# Nanobody design against a Myroides cyclic nucleotide-binding domain-containing protein

Target sequence, possibly a single domain of the protein: MNKASLIDNFERKGVILTQEEKELILSSFQTVYVKKKDYLLTAGAVCDFEAFVVQGCFKEYCLDEKGEEHIIHFSIEDWWLADLESYNYERPSKIFIQALEDSEVLLIKKERKEALYDEIPVLEKIYRRMTQQECIALQRRIVNKLSMDATAEYEDFCKRYPSLVQRLTNIQIASYLGISQEFLSKIRSKKK

Starting nanobody, numbered sequentially rather than by an antibody scheme: QLQLVESGGGLVQAGGSLRLSCTASGRTYVMGWFRQGPGKEREFVALIDWDQTTTYYADSVKGRFTISRDNAKNTLYLQMNSLKSEDTAVYYCAAFAPGDNTIIVSLYWGKGTRVTVSS

Structure prediction before any mutation:
Amino acid sequence: MNKASLIDNFERKGVILTQEEKELILSSFQTVYVKKKDYLLTAGAVCDFEAFVVQGCFKEYCLDEKGEEHIIHFSIEDWWLADLESYNYERPSKIFIQALEDSEVLLIKKERKEALYDEIPVLEKIYRRMTQQECIALQRRIVNKLSMDATAEYEDFCKRYPSLVQRLTNIQIASYLGISQEFLSKIRSKKK
Amino acid sequence: QLQLVESGGGLVQAGGSLRLSCTASGRTYVMGWFRQGPGKEREFVALIDWDQTTTYYADSVKGRFTISRDNAKNTLYLQMNSLKSEDTAVYYCAAFAPGDNTIIVSLYWGKGTRVTVSS
């Protein structure tokens, strides 16, 4: 994979970047290789970065009172990783971001990102549109949780994210859907 | 490389108490205790985050064990009261801390300290 996917991700949000702007953007990101099971973020650390997935798969999760993980989000190629609450308020995170595969990300520190905004103001349009898209996705997930049974949620997940189904374990999918592994197994066995 | 050194294990009678300590050689984020009993897989016991007030306990120890930390001493504690034979295990200190390049966060483990609860 290459850094061109980052520029393509930005331009799909409705801007055209000059060659000088592209070079400045790419020089502001650093390549980070994350081995399977290693972390970009854990609870207790302040999230001072945003990361773009060039290749790989990550989970974002929190722990309950019993120390069991509850998956909030998955991220694959062309997606972004951050704890925006920790990032914006500069307080220790409550979540973990872990690689599920050997992965490559492009990472930008908060300070450098803010300087980049000053140099390329049109990037504000990109981030507004990314924020709107994330809000829409979160609203959809809430509506689905309120209006669908577990079988329908699983079927919707498989339809929307077929590549994730092949990359994830049943335990991980069940955690994301908020159901037991045993219940998911029953759903999968009835579906032919 | 972060080093974690446990102490305080030993033999104790059922109903007794023990206090485990774990000293870290550097900065840590979330810290916790895990244990491995005879013939069992390693299991979660307790976690404490950086603010020293958010704590997590396994059901089997809730109300009997108390996790705490002293960030000035880089030391994690586990106060174990009302001990049962089922608590017999090797107890491991665990910590998330900055890894090799400070961007990656790594999980570190101590070598463990043995706790034996006799009936």
């Amino acid at each position: 994979m290459n850094k061109a996917s980052l520029i393509d991700n930005f331009e799909r949000k409705g801007v055209i970047l000059t060659q000088e702007e592209k070079e400045l953007i790419l020089s502001s990101f650093q390549t980070v290789y994350v081995k399977k099971k290693d972390y970009l973020l854990t609870a207790g650390a302040v999230c001072d970065f945003e990361a773009f997935v060039v290749q790989g798969c990550f989970k974002e999760y929190c722990l309950d009172e019993k120390g069991e993980e509850h998956i909030i989000h998955f991220s694959i190629e062309d997606w972004w990783l951050a704890d925006l609450e920790s990032y914006n308020y500069e307080r220790p995170s409550k979540i973990f971001i872990q690689a599920l595969e050997d992965s490559e990300v492009l990472l930008i520190k908060k300070e450098r990102k803010e300087a980049l905004y000053d140099e390329i103001p049109v990037l504000e349009k990109i981030y507004r549109r990314m924020t709107q898209q994330e809000c829409i996705a979160l609203q959809r997930r809430i509506v689905n949780k309120l209006s669908m049974d577990a079988t329908a949620e699983y079927e919707d997940f498989c339809k929307r994210y077929p590549s994730l189904v092949q990359r994830l374990t049943n335990i991980q999918i069940a955690s994301y859907l908020g159901i037991s592994q045993e219940f998911l197994s029953k759903i999968r066995s009835k579906k032919k | 490389q972060l080093q974690l050194v446990e102490s305080g294990g030993g033999l104790v009678q059922a109903g007794g108490s023990l206090r485990l300590s774990c000293t870290a050689s550097g900065r840590t984020y979330v810290m916790g205790w895990f244990r491995q009993g005879p013939g069992k897989e390693r299991e979660f016991v307790a976690l404490i985050d950086w603010d020293q007030t958010t704590t997590y306990y396994a059901d089997s120890v809730k109300g009997r064990f108390t996790i705490s930390r002293d960030n000035a001493k880089n030391t994690l504690y586990l106060q174990m009261n009302s001990l049962k034979s089922e608590d017999t295990a090797v107890y491991y200190c665990a910590a998330f801390a900055p890894g090799d390049n400070t961007i990656i966060v790594s999980l570190y483990w101590g070598k463990g300290t043995r706790v034996t609860v006799s009936s």

All structures and binding outcomes described here are computed predictions, not measurements.

## CDR1, CDR2 and the target loop around Ala43

The first variant swaps binder Val30 to His, and its predicted affinity is essentially unaltered. Valine rests against target Ala43, and histidine keeps that contact while adding a hydrogen bond to the Ala43 backbone. Hydrogen bonds also appear from binder Trp50 to the target Gly44 backbone and from binder Ser106 to target Asp38. These bonds may only repay the cost of stripping water from polar groups. The starting design remains the template, the best design so far, on which each swap is made.

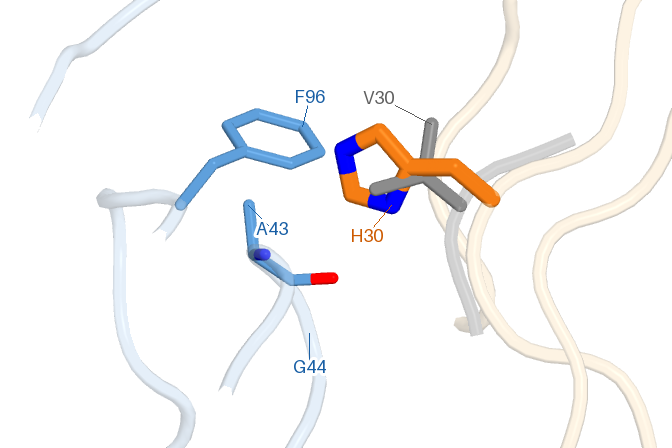
Binder Val30 (gray) to His (orange), with target Ala43, Gly44 and Phe96 in blue. Here and below, any dashes link polar atoms that lie close in one sampled model; only those that persist from model to model count as bonds in the text.

The Trp50 to Gln variant is predicted to leave the binder better able to bind the target. Tryptophan lies against target Gly44 and Pro92, whereas glutamine finds no lasting partner. Binder Tyr29 also loses its packing with target Ala45, while binder Ser106 gains the hydrogen bond to target Asp38. That bond brings no evident benefit in the His30 variant, so the contacts do not readily explain the gain. Gln50 enters the template.

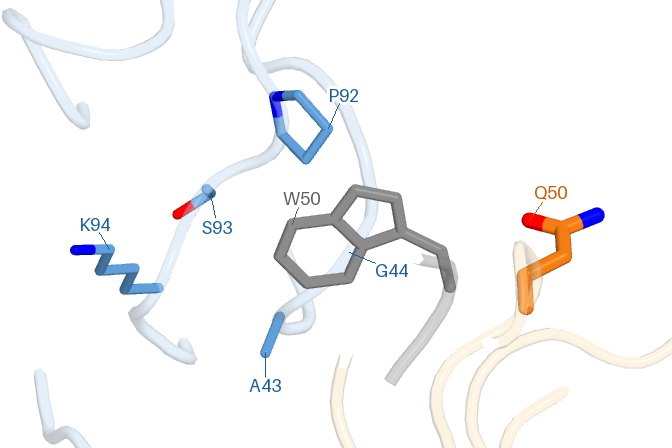
Binder Trp50 to Gln, with target Gly44, Pro92 and Lys94.

Within the binder, the Tyr29 to Pro swap decreases modelled affinity. Tyrosine only grazes target Thr42 in this template, and proline makes no persistent contact. With so little contact lost, the cause may be proline's restriction of the CDR1 backbone. Tyr29 stays.

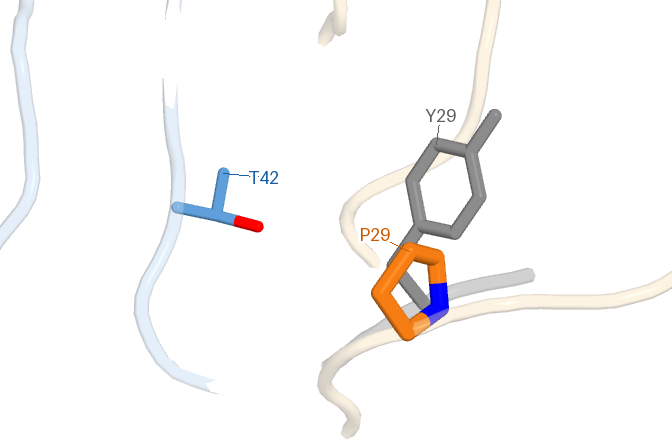
Binder Tyr29 to Pro, with target Thr42.

## CDR3 and the target strands around Asp38

Ile104 to Met, in the binder's CDR3, is predicted to strongly disfavor binding. Isoleucine sits against target Val32, Val34 and Asp38, and the variant cannot be placed on the target with confidence. Methionine is also hydrophobic but longer and more flexible, which suggests that hydrophobicity alone is not enough here.

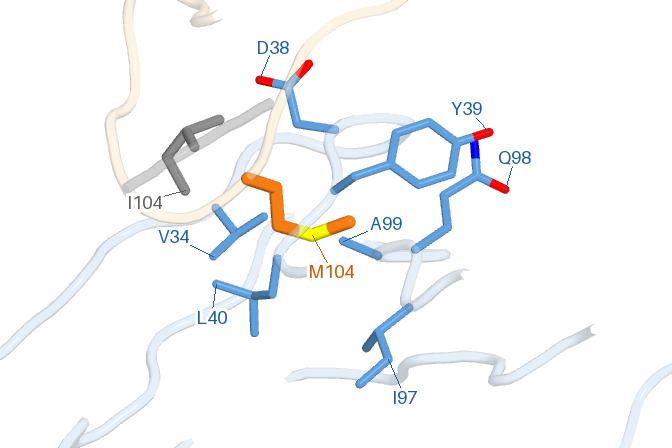
Binder Ile104 to Met, laid onto the template's pose, with target Val34, Asp38, Tyr39 and Leu40.

With binder Ile104 to Glu, the modelled complex weakens greatly. No reliable pose emerges, so the new contacts are unknown. A carboxylate in isoleucine's place would face two target valines and the like-charged Asp38, a plausible double penalty.

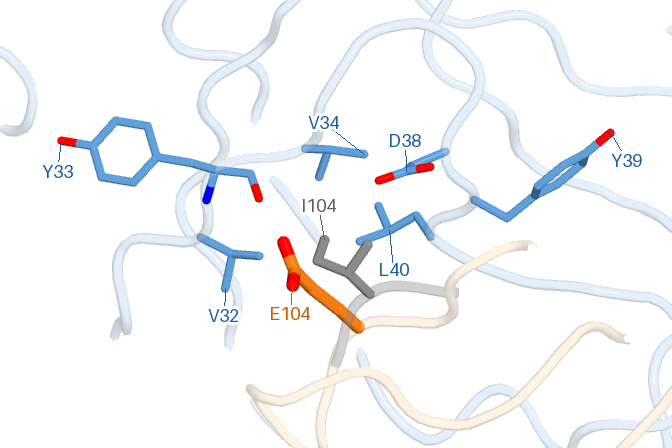
Binder Ile104 to Glu, with target Val32, Val34 and Asp38.

One would expect the binder's Ser106 to Asn variant to bind far more weakly than the template. Serine hydrogen-bonds to target Asp38, while the variant's binding mode is uncertain. Asparagine can also donate hydrogen bonds, so its geometry or backbone preferences may be the difficulty.

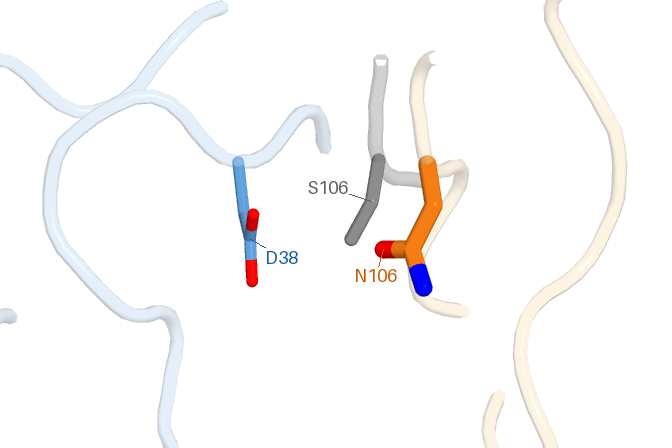
Binder Ser106 to Asn, with target Asp38.

Predicted affinity for binder Phe96 to Ile is severely compromised. Near the start of CDR3, this ring nestles against target Tyr39, Thr42 and the target's own Phe96. Isoleucine yields no dependable complex, perhaps because a shorter, branched side chain cannot fill a flat ring's place in this aromatic cluster.

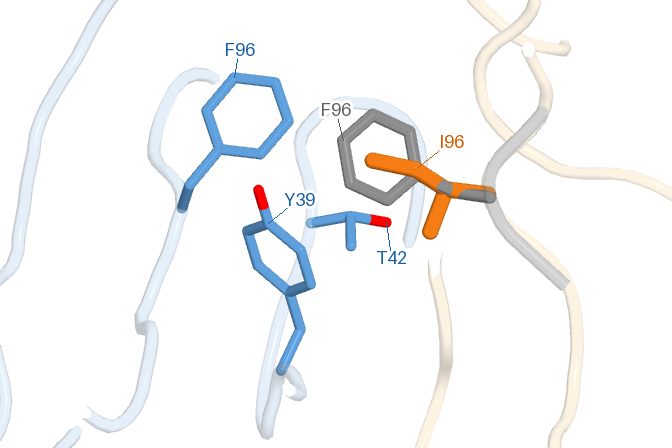
Binder Phe96 to Ile, with target Tyr39, Thr42 and Phe96.

The Ile104 to Phe variant is expected to leave the binder much less able to bind. Isoleucine's fit against target Val32, Val34 and Asp38 gives way to an unresolved pose. The ring is nonpolar but may be too bulky for this patch.

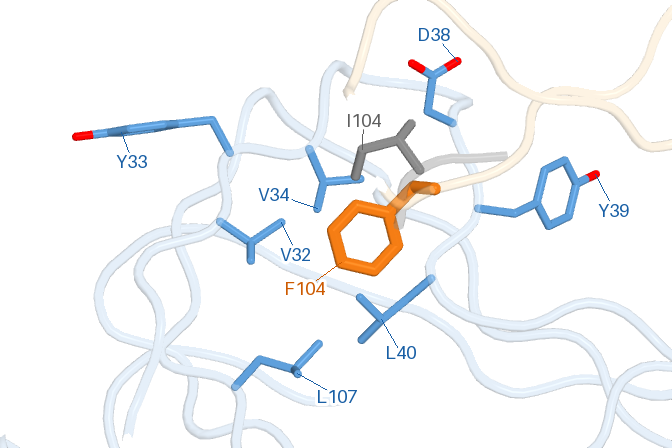
Binder Ile104 to Phe, with target Val32, Val34, Asp38 and Leu107.

Swapping binder Val105 to Leu sharply decreases computed affinity. Valine forms a backbone-to-backbone hydrogen bond with target Tyr39 and touches both Tyr39 and Thr42. The variant has no trustworthy placement. Leucine branches one carbon farther from the backbone, and that shape may fit poorly here.

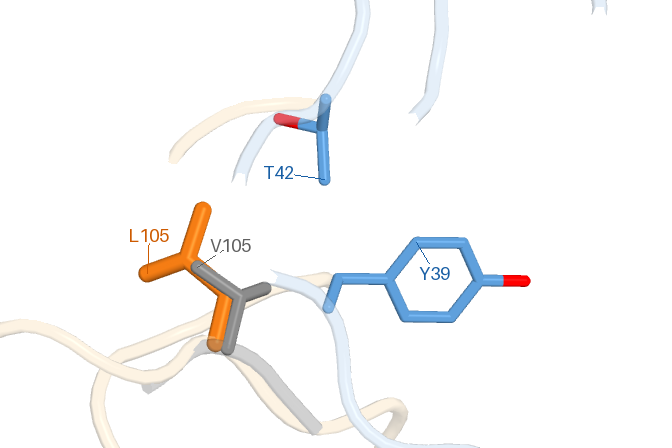
Binder Val105 to Leu, with target Tyr39 and Thr42.

Ser106 to His in the binder has a roughly neutral influence on predicted binding. Histidine preserves the hydrogen bond to target Asp38, and binder Tyr29 regains its contact with target Ala45. Since this larger residue is tolerated, size alone is unlikely to explain the asparagine result. The template still carries only the Gln50 swap.

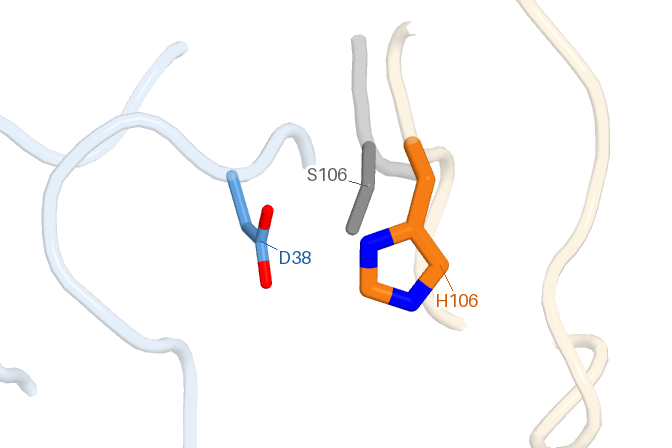
Binder Ser106 to His, with target Asp38.

## The Leu63 flank and the CDR3 contacts

Owing to binder Tyr56 to Lys, the predicted complex weakens markedly. Tyr56, just beyond CDR2, leans on target Leu63 in the template, and the lysine variant has no well-defined pose. Trading a broad ring for a flexible, charged chain probably removes useful cover from that leucine.

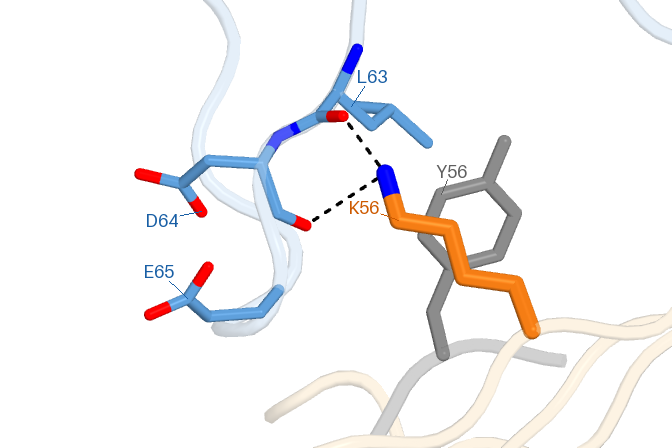
Binder Tyr56 to Lys, with target Leu63, Asp64 and Glu65.

The binder's Phe96 to Val variant is expected to bind much more weakly than the template. Its position on the target is uncertain, but valine would have even less reach than isoleucine toward target Tyr39, Thr42 and Phe96. Both results suggest that the ring matters.

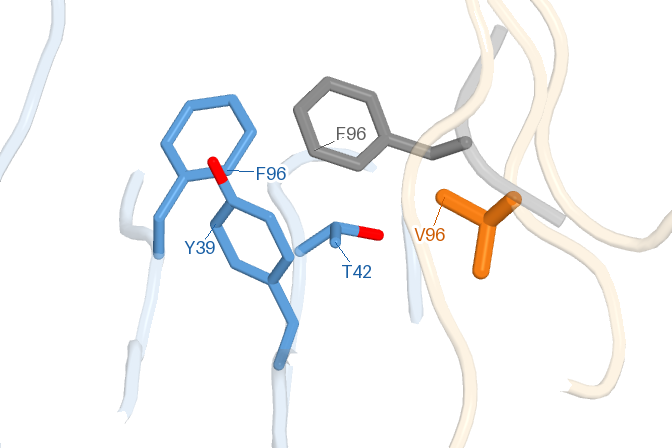
Binder Phe96 to Val, with target Tyr39, Thr42 and Phe96.

Computed affinity for binder Ile104 to Lys is heavily compromised. Lysine could in principle pair with target Asp38, yet no convincing complex forms. It would also bring charge to target Val32 and Val34, which seem to prefer isoleucine's compact, nonpolar shape.

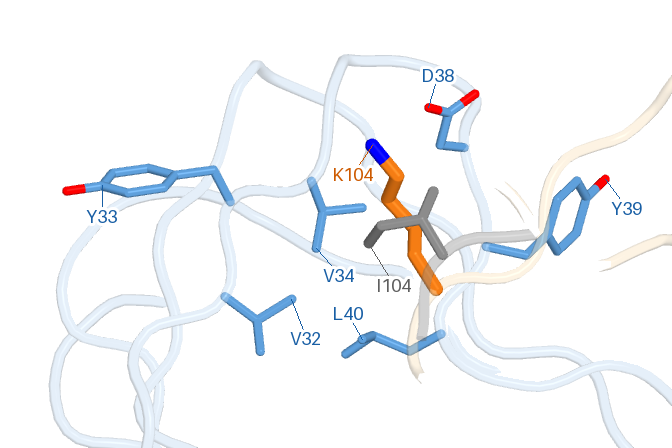
Binder Ile104 to Lys, with target Val32, Val34 and Asp38.

The Leu47 to Phe variant, altered just before CDR2, is predicted to leave the binder less able to bind. Leucine only brushes target Leu63, whereas phenylalanine packs against it. The added contact does not explain the loss, though the ring may crowd its neighbors in the binder. The template is unchanged.

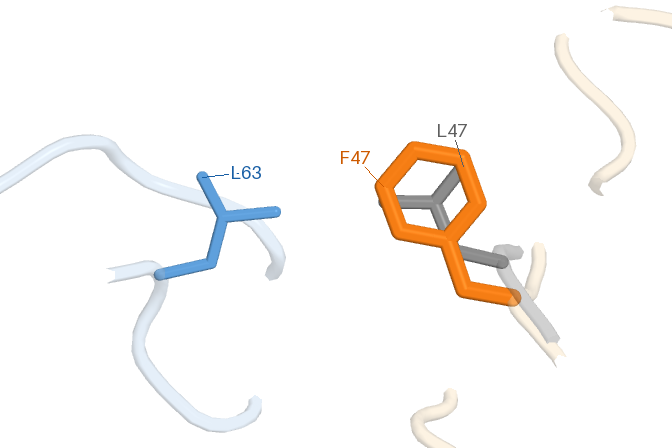
Binder Leu47 to Phe, with target Leu63.

## The target segment from Tyr39 to Ala45

Within the binder, Val105 to Tyr greatly increases predicted affinity. Tyrosine keeps the backbone hydrogen bond with target Tyr39 and the packing against Tyr39 and Thr42, then extends to target Leu40, Leu41 and Ala45. Binder Tyr29 also settles against target Thr42, Gly44 and Ala45, while a salt bridge between binder Lys62 and target Glu65 is lost.

The long, flat ring appears to follow the target from strand into loop in a way that valine and leucine cannot, and the broader packing probably outweighs the lost charge pair. Tyr105 joins Gln50 in the template.

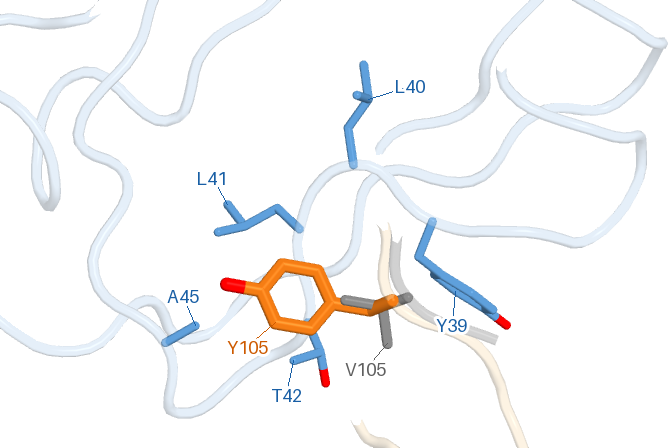
Binder Val105 to Tyr, with target Tyr39, Leu40, Leu41, Thr42 and Ala45.

Val30 to Pro, in the binder's CDR1, strongly disfavors modelled binding relative to this new template. Valine contacts target Ala43, and the proline variant cannot be positioned reliably. Since histidine is tolerated here in the starting design, the likelier cause is proline's constrained backbone and missing amide hydrogen. Val30 stays.

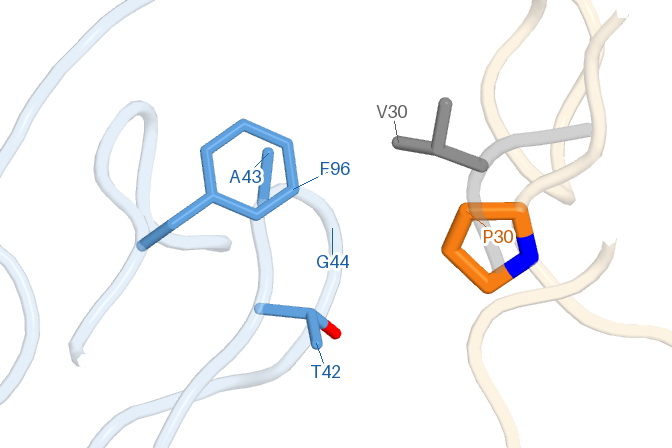
Binder Val30 to Pro, with target Thr42, Ala43, Gly44 and Phe96.

## The whole interface

The best design combines Trp50 to Gln with Val105 to Tyr and is predicted to bind far better than the starting nanobody.

Final sequence: QLQLVESGGGLVQAGGSLRLSCTASGRTYVMGWFRQGPGKEREFVALIDQDQTTTYYADSVKGRFTISRDNAKNTLYLQMNSLKSEDTAVYYCAAFAPGDNTIIYSLYWGKGTRVTVSS

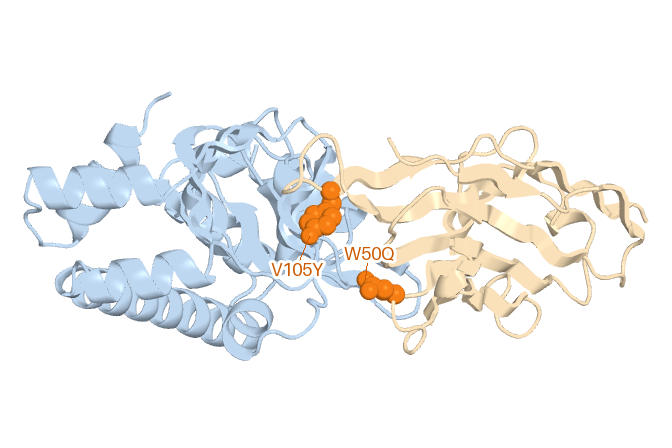
The final complex, with the target pale blue, the binder pale orange, and binder Gln50 and Tyr105 as orange spheres.

The predictions favor a binder whose CDR3 fits closely against the target's strands. Binder Tyr105 pairs its backbone with target Tyr39 and spreads its ring toward Ala45. Binder position 104 favors isoleucine against target Val32 and Val34 over the flexible, aromatic and charged alternatives tried. Binder position 96 favors an aromatic ring beside target Tyr39 and Phe96 over smaller branched residues. At binder position 106, serine or histidine can hydrogen-bond to target Asp38.

Around this core, the models favor keeping binder Tyr56 against target Leu63 to Glu65, and binder Tyr29 and Val30 along the loop around target Ala43. Binder Phe44 and Asp59 contact target Lys66, the latter through a salt bridge, and binder Tyr57 pairs its backbone with target Glu65, although no swap tests these positions. Binder position 50 needs no steady target contact.

In the binder, the predictions argue against proline at 29 or 30, phenylalanine at 47, lysine at 56, leucine at 105 and asparagine at 106. They favor side chains shaped to their own patch of the target, and neither chemical similarity nor an extra contact guarantees that fit.